Side-chain choices for a minibinder against Escherichia coli glycine cleavage system H protein

The chemical problem at this site was to cover an exposed phenylalanine and a few aliphatic side chains surrounded by aspartates and glutamates. Nonpolar surface benefits from burial, whereas carboxylates are costly to take out of water.

Target: MSNVPAELKYSKEHEWLRKEADGTYTVGITEHAQELLGDMVFVDLPEVGATVSAGDDCAVAESVKAASDIYAPVSGEIVAVNDALSDSPELVNSEPYAGGWIFKIKASDESELESLLDATAYEALLEDE

Starting binder, 89 residues: SLRMELRRLAKEVDEELGERYPGFMSERVEEALSRGVPEYELDKLAFFQRAFLKLRRKARKAGGPVSDEKVERYVKVGNRMRERIRALQ

This is the structural model for those sequences.
């Protein structure tokens, strides 16, 4: 069974969201998502400074099996991207919750977090798939 | 064949990258082929090339070329892939 850290929030599109000490949120894809995609070859990262709405596609994960859009879990401004993925896109596979993070966002509407799944709800979604 | 596909895709990528990165993908493809790397590594190169062509398609729909920032990130990954291929020997 895929690892689903208890402290994160999750989307139905298999993104995870972690609140950082500075109030920004780090976003990546789950261990389940990277297993489905297979070996990562390239990640099309968003632009820092871009404004996105919840549900907008803002990055693309390109693997040996497929390309998958990565959707913004919440509305806000992209404040950082993971430049390590320009050297080592395989971090998405090996460290999906750590070095494989994709972007950081400054949320413009914190109430949108209420729509996200906690770990228990996400695990239940994975069991139904 | 996979060799023919790799060379075809490399020409398309090199045309878009232009004189700033002359022969970038063709050099990497020919090196991988000459080293006799496993087929899986050749498959990864083909997918890497297709990823760039997808960037090109999206950029053209938005009315312009692939941004310099995205090109530079792509080139950096390609350099890392060449280093990995060289390390397989």
């Amino acid at each position: 069974m895929s690892n689903v850290p208890a402290e994160l929030k999750y989307s139905k599109e298999h993104e995870w969201l972690r609140k950082e000490a500075d109030g920004t949120y780090t976003v990546g894809i789950t261990e389940h998502a990277q297993e489905l995609l297979g070996d990562m070859v390239f990640v099309d990262l968003p632009e820092v400074g871009a404004t996105v709405s919840a549900g907008d596609d803002c990055a693309v994960a390109e693997s040996v099996k497929a390309a998958s859009d990565i959707y913004a879990p919440v509305s806000g401004e992209i404040v950082a991207v993971n430049d390590a993925l320009s050297d080592s896109p395989e971090l998405v596979n090996s460290e999906p919750y750590a070095g494989g993070w994709i972007f950081k966002i400054k949320a413009s509407d914190e109430s949108e977090l209420e729509s996200l799944l906690d770990a228990t709800a996400y695990e239940a979604l994975l069991e139904d798939e | 064949s996979l060799r023919m596909e790799l060379r075809r895709l490399a020409k398309e990528v090199d045309e878009e990258l232009g004189e700033r990165y002359p022969g970038f993908m063709s050099e990497r493809v020919e090196e991988a082929l000459s080293r006799g790397v496993p087929e899986y590594e050749l498959d990864k190169l083909a997918f890497f090339q297709r990823a760039f062509l997808k960037l090109r398609r999206k950029a053209r729909k938005a009315g312009g070329p692939v941004s310099d920032e995205k090109v530079e990130r792509y080139v950096k990954v390609g350099n890392r892939m060449r280093e990995r291929i060289r390390a397989l020997q």

Every effect reported here rested on a computational assessment of a predicted interface, so neither structures nor outcomes were measured. The binder faced the target with helices 3 and 4. All replacements were in the binder, and each mutant was built on and compared with the template, meaning the best design so far.

1. Applying p.Leu55Met + p.Lys76Arg + p.Val77Ser + p.Arg80Ser yielded a far tighter predicted binder, which became the template. Met55 still lay against target Phe42 and Asp44, and Arg76 kept the salt bridge to target Asp87. Ser77 stayed by target Phe42 and Ser86, while Ser80 added a hydrogen bond to target Asp87. Smaller side chains may have let helix 4 seat better, but no replacement was isolated.

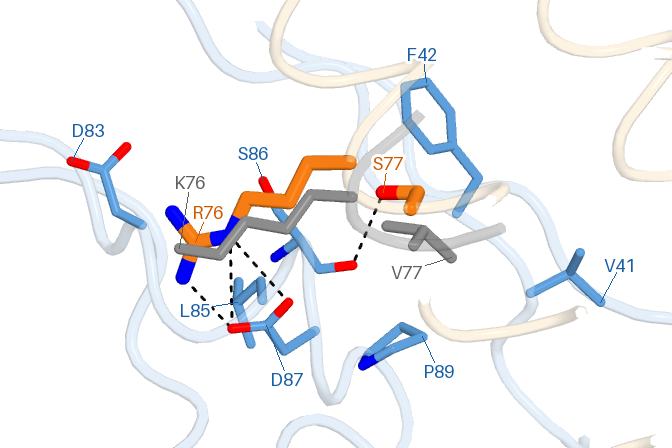
Replacements p.Val77Ser and p.Lys76Arg near target Phe42, Ser86 and Asp87, with old side chains gray, new ones orange and target residues blue. Each close-up shows one of several predicted models, with close polar atoms joined by dashes; the description keeps to bonds found in a majority of the models.

2. The predicted verdict on p.Phe48Leu + p.Glu69His + p.Tyr74Phe + p.Ser77Ala was essentially unchanged binding, so the template stayed. Leu48, Phe74 and Ala77 all kept touching target Phe42, and His69 exchanged a repulsion from target Glu47 for a hydrogen bond. Binder Lys54 gained a salt bridge while Lys58 lost its own, so the effects may have cancelled.

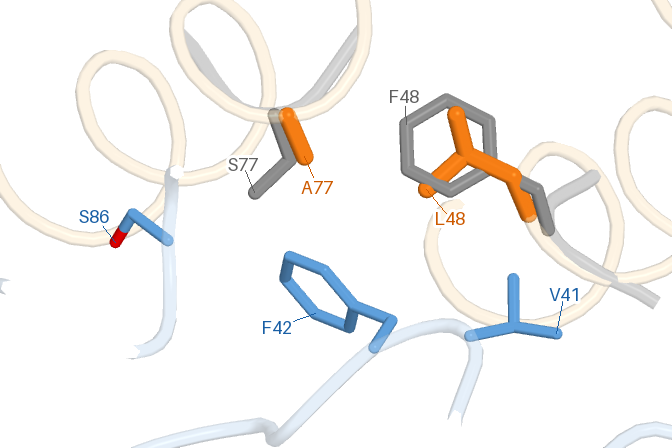
Replacements p.Ser77Ala and p.Phe48Leu near target Val41, Phe42 and Ser86.

3. With p.Met55Lys + p.Arg73Met + p.Arg76Lys + p.Met81Phe, the modelled binder appeared to bind far less tightly and was dropped. It could not be placed reliably, leaving only the old contacts as clues. Lys55 put a charge where methionine had covered target Phe42, and Met73 could not reproduce arginine's salt bridge to target Asp83. Either could have contributed.

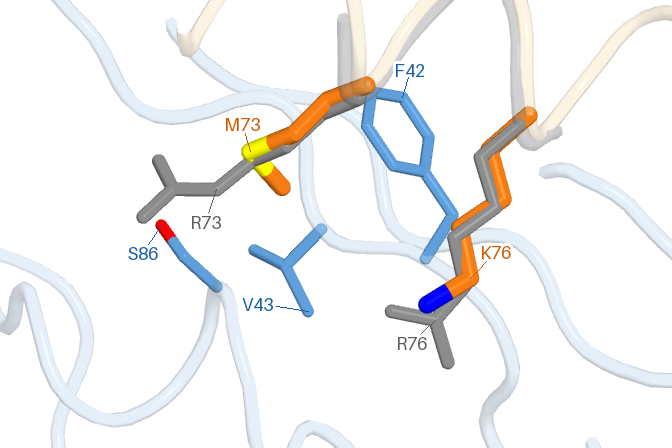
Replacements p.Arg73Met and p.Arg76Lys, with the old binder overlaid on the new pose, near target Phe42, Val43 and Ser86.

4. Mutant p.Ala51His + p.Lys70Tyr had sharply decreased predicted affinity relative to the template, and no dependable docking position. Ala51 had sat against target Phe42 and Glu62, where histidine may have been too bulky or polar. Tyr70 also lacked the charge that had paired lysine with target Asp44.

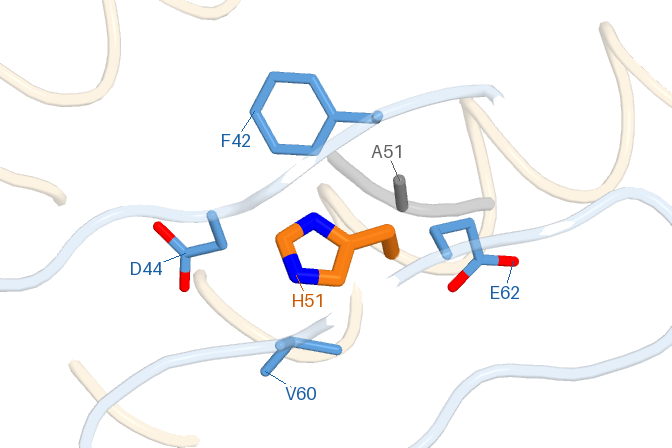
Replacement p.Ala51His near target Phe42, Asp44, Val60 and Glu62.

5. Applying p.Glu69Arg + p.Tyr74Phe yielded a binder predicted to be about equivalent to the template, which was retained. Arg69 removed a like charge beside target Glu47 but only grazed that residue. Phe74 met target Phe42 as tyrosine had, suggesting that the hydroxyl mattered little.

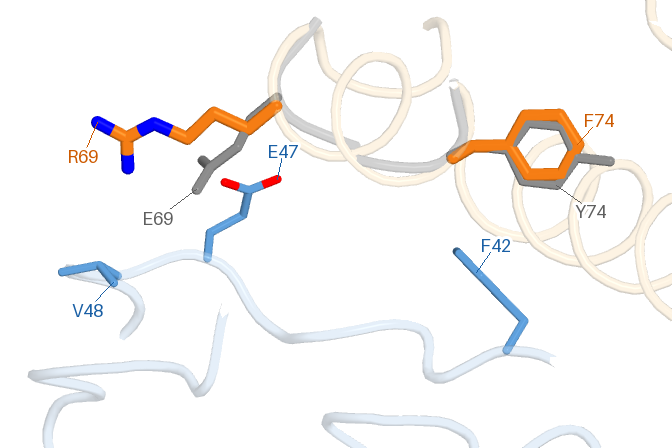
Replacements p.Glu69Arg and p.Tyr74Phe near target Phe42, Glu47 and Val48.

6. The computed verdict on p.Lys54Arg + p.Glu69Arg was improved binding, making this the template. Lys54 on helix 3 had merely rested on target Val60, whereas arginine formed a salt bridge with target Glu62 and touched target Ala67. Arg69 again only brushed target Glu47 and had brought no net gain in mutant 5, so the longer reach of Arg54 was the likelier cause.

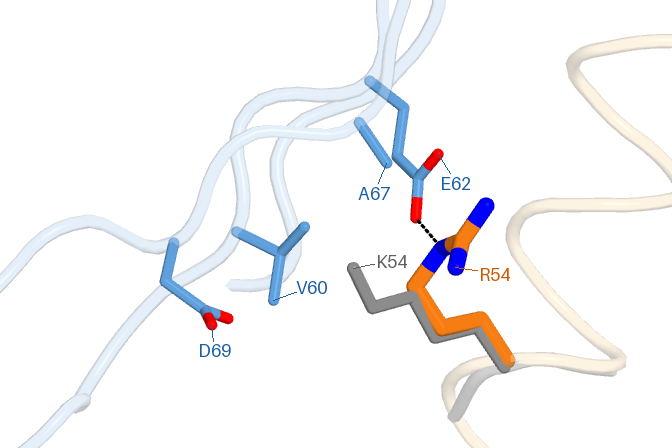
Replacement p.Lys54Arg near target Val60, Glu62, Ala67 and Asp69.

7. With p.Tyr40Lys + p.Phe48Glu + p.Arg69Asn + p.Arg76His, the binder was predicted to hold the target far less tightly. Lys40 lost tyrosine's contacts with target Asp39 and Val64, while Glu48 gave up target Phe42 and set a carboxylate against target Val41. Asn69 and His76 hydrogen-bonded to target Glu47 and Asp87, respectively, but the Arg76 salt bridge was gone. Poorer nonpolar cover and weaker charge pairing plausibly added up.

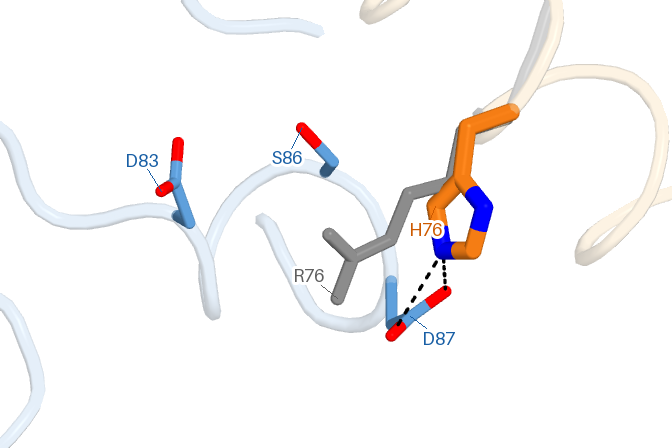
Replacement p.Arg76His near target Asp83, Ser86 and Asp87.

8. For p.Ala51Asn + p.Ser77Val, computed affinity fell far below the template's, and the binder's placement was uncertain. Both old residues had nestled against target Phe42. Since the starting design had accommodated Val77, suspicion fell more on the larger, polar Asn51, although valine may have shared the cost.

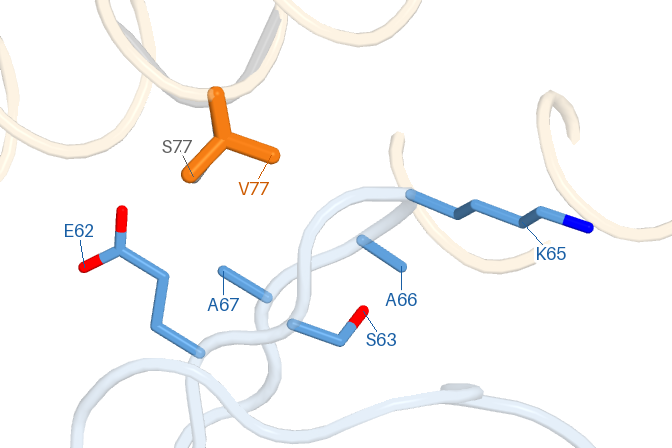
Replacement p.Ser77Val, with the old binder overlaid on the new pose, near target Glu62, Ser63 and Ala67.

9. Applying p.Lys58Arg + p.Arg76Tyr yielded much the same predicted binding, and neither replacement was kept. Arg58 paired with target Asp44 and Asp57 instead of Asp57 and Asp69. Tyr76 lay against target Ser86 and Asp87 without arginine's salt bridge, a loss that the added contacts of Arg58 perhaps offset.

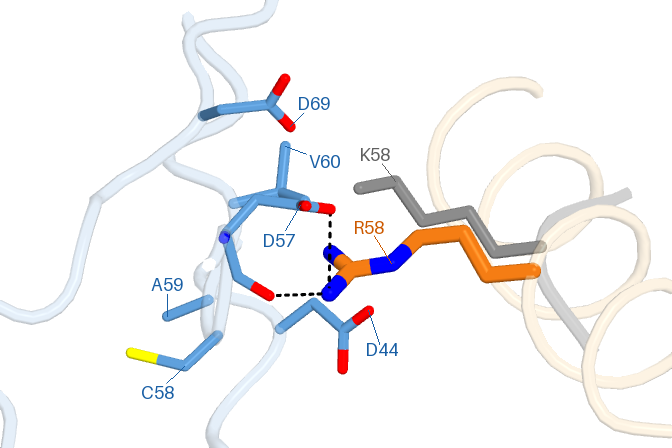
Replacement p.Lys58Arg near target Asp44, Asp57, Val60 and Asp69.

10. The verdict on p.Ser26Arg + p.Phe47Val + p.Met55Pro + p.Arg84Lys was reduced predicted binding. Position 26 on helix 2 stayed out of contact, Lys84 preserved the bridge to target Glu90, and Val47 shifted from target Val64 to Val41 and Glu62. Pro55 was the main suspect, because it lost target Phe42 and proline lacks the amide hydrogen that a helix needs.

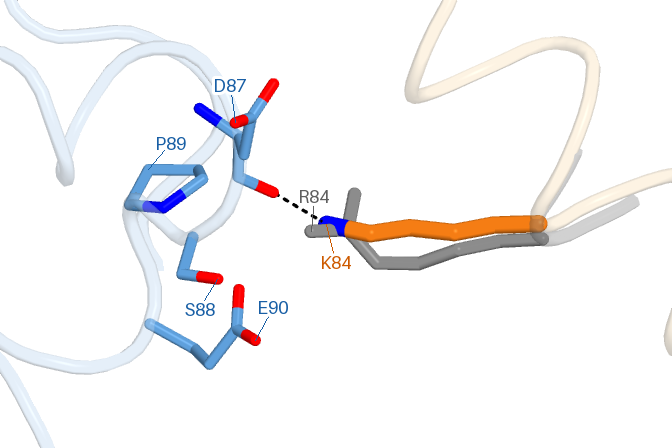
Replacement p.Arg84Lys near target Asp87, Pro89 and Glu90.

11. With p.Phe47Val + p.Met55Ile, the modelled binder appeared to bind more tightly and became the template. Val47 traded phenylalanine's contact with target Val64 for target Val41, Glu62 and Ser63, while Ile55 maintained the packing against target Phe42 and Asp44. Compact branched side chains may have fitted these strands better, though their contributions were not separated.

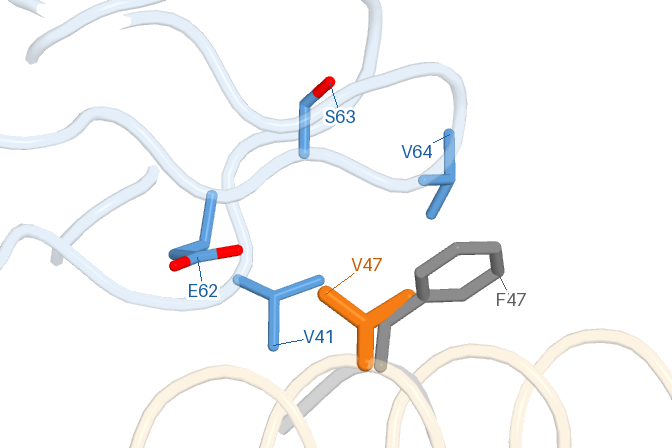
Replacement p.Phe47Val near target Val41, Glu62, Ser63 and Val64.

12. Mutant p.Glu39Val + p.Tyr40Glu roughly matched the template in predicted affinity and was not adopted. Binder position 39 made no lasting contact either way. Glu40 lost tyrosine's hold on target Asp39 and Val64, suggesting that this edge contributed little.

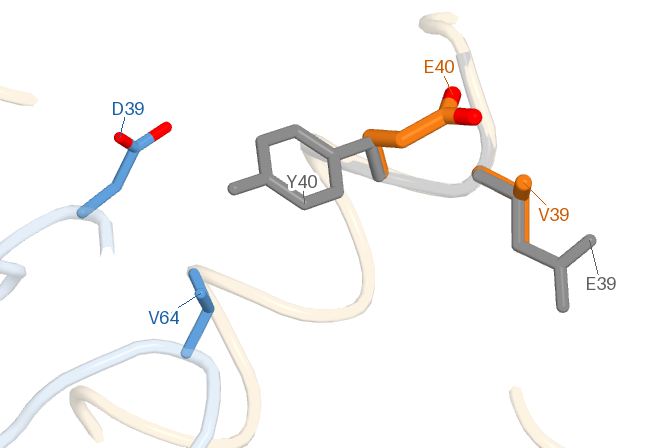
Replacements p.Tyr40Glu and p.Glu39Val with target Asp39 and Val64.

13. Applying p.Val47Asp + p.Ile55Arg yielded a far looser predicted binder. Asp47 gave up valine's packing and put a negative charge beside target Glu62. Arg55 gained a salt bridge to target Asp44 but no longer covered target Phe42. The new ion pair apparently could not repay the repulsion and lost burial.

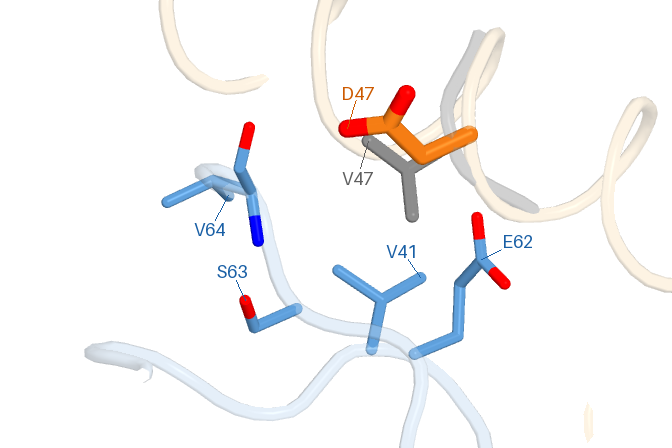
Replacement p.Val47Asp near target Val41, Glu62, Ser63 and Val64.

14. The modelled verdict on p.Ala51His + p.Lys58Leu + p.Arg73Trp + p.Arg76His was greatly reduced binding. His51 hydrogen-bonded to target Asp44 and Glu62, and Trp73 spread across target Phe42 and Leu45. However, Leu58 made no steady contact, and binder positions 54, 73 and 76 lost their bridges to target Glu62, Asp83 and Asp87, respectively. The added bulk seemed to displace better interactions than it supplied.

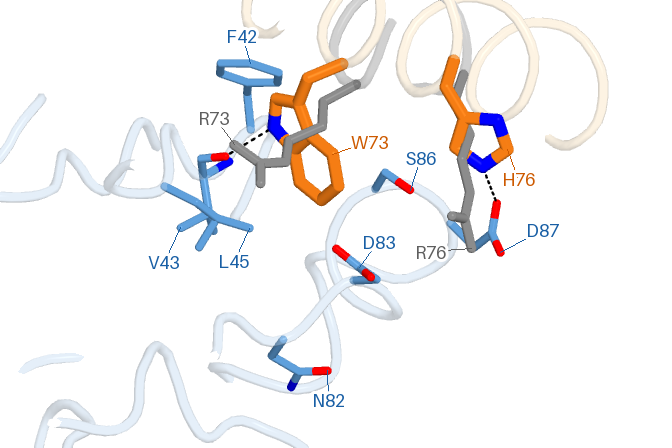
Replacements p.Arg73Trp and p.Arg76His near target Phe42, Leu45, Asp83 and Asp87.

15. With p.Tyr40Leu + p.Arg84His, the binder was expected to bind about as tightly, leaving the template unchanged. Leu40 lost target Asp39 and only skimmed target Val64, while His84 let go of target Asp87 and Glu90. Both outlying positions therefore looked tolerant.

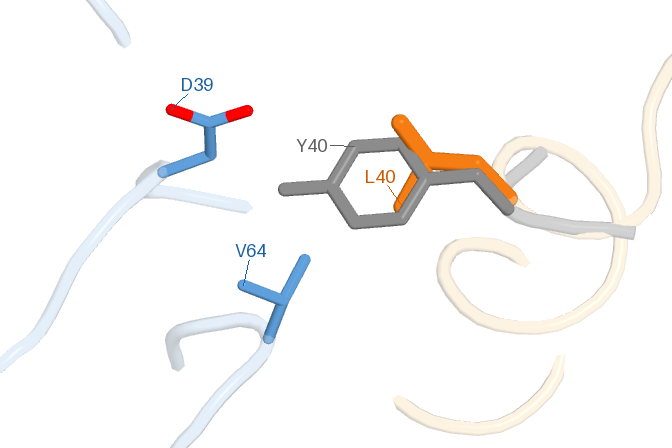
Replacement p.Tyr40Leu with target Asp39 and Val64.

The best design overall was mutant 11, predicted to bind far better than the start, with a confidently modelled interface. It carried p.Phe47Val + p.Lys54Arg + p.Leu55Ile + p.Glu69Arg + p.Lys76Arg + p.Val77Ser + p.Arg80Ser.

Final sequence: SLRMELRRLAKEVDEELGERYPGFMSERVEEALSRGVPEYELDKLAVFQRAFLRIRRKARKAGGPVSDRKVERYVRSGNSMRERIRALQ

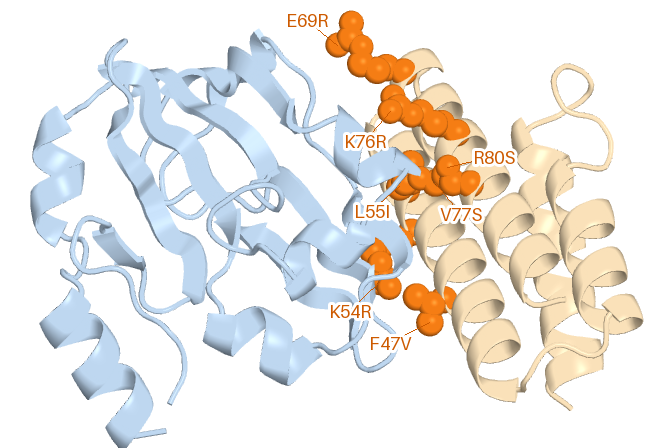
The whole final complex, with the target pale blue, the binder pale orange and side chains that differ from the start as orange spheres.

The predictions favored a largely nonpolar core over target Val41 and Phe42: valine at binder position 47, hydrophobic residues at 48 and 55, an aromatic ring at 74, and small side chains at 51 and 77. Around it, they favored binder Arg54, Lys70, Arg73 and Arg76 facing target Glu62, Asp44, Asp83 and Asp87, respectively, with binder Ser80 also hydrogen-bonding to that last aspartate. Binder positions 40 and 84 were more forgiving. Because replacements came in groups, the things to avoid remained inferences: anything larger than alanine at 51, acids at 47 or 48, charge or proline at 55, and losing several salt bridges together.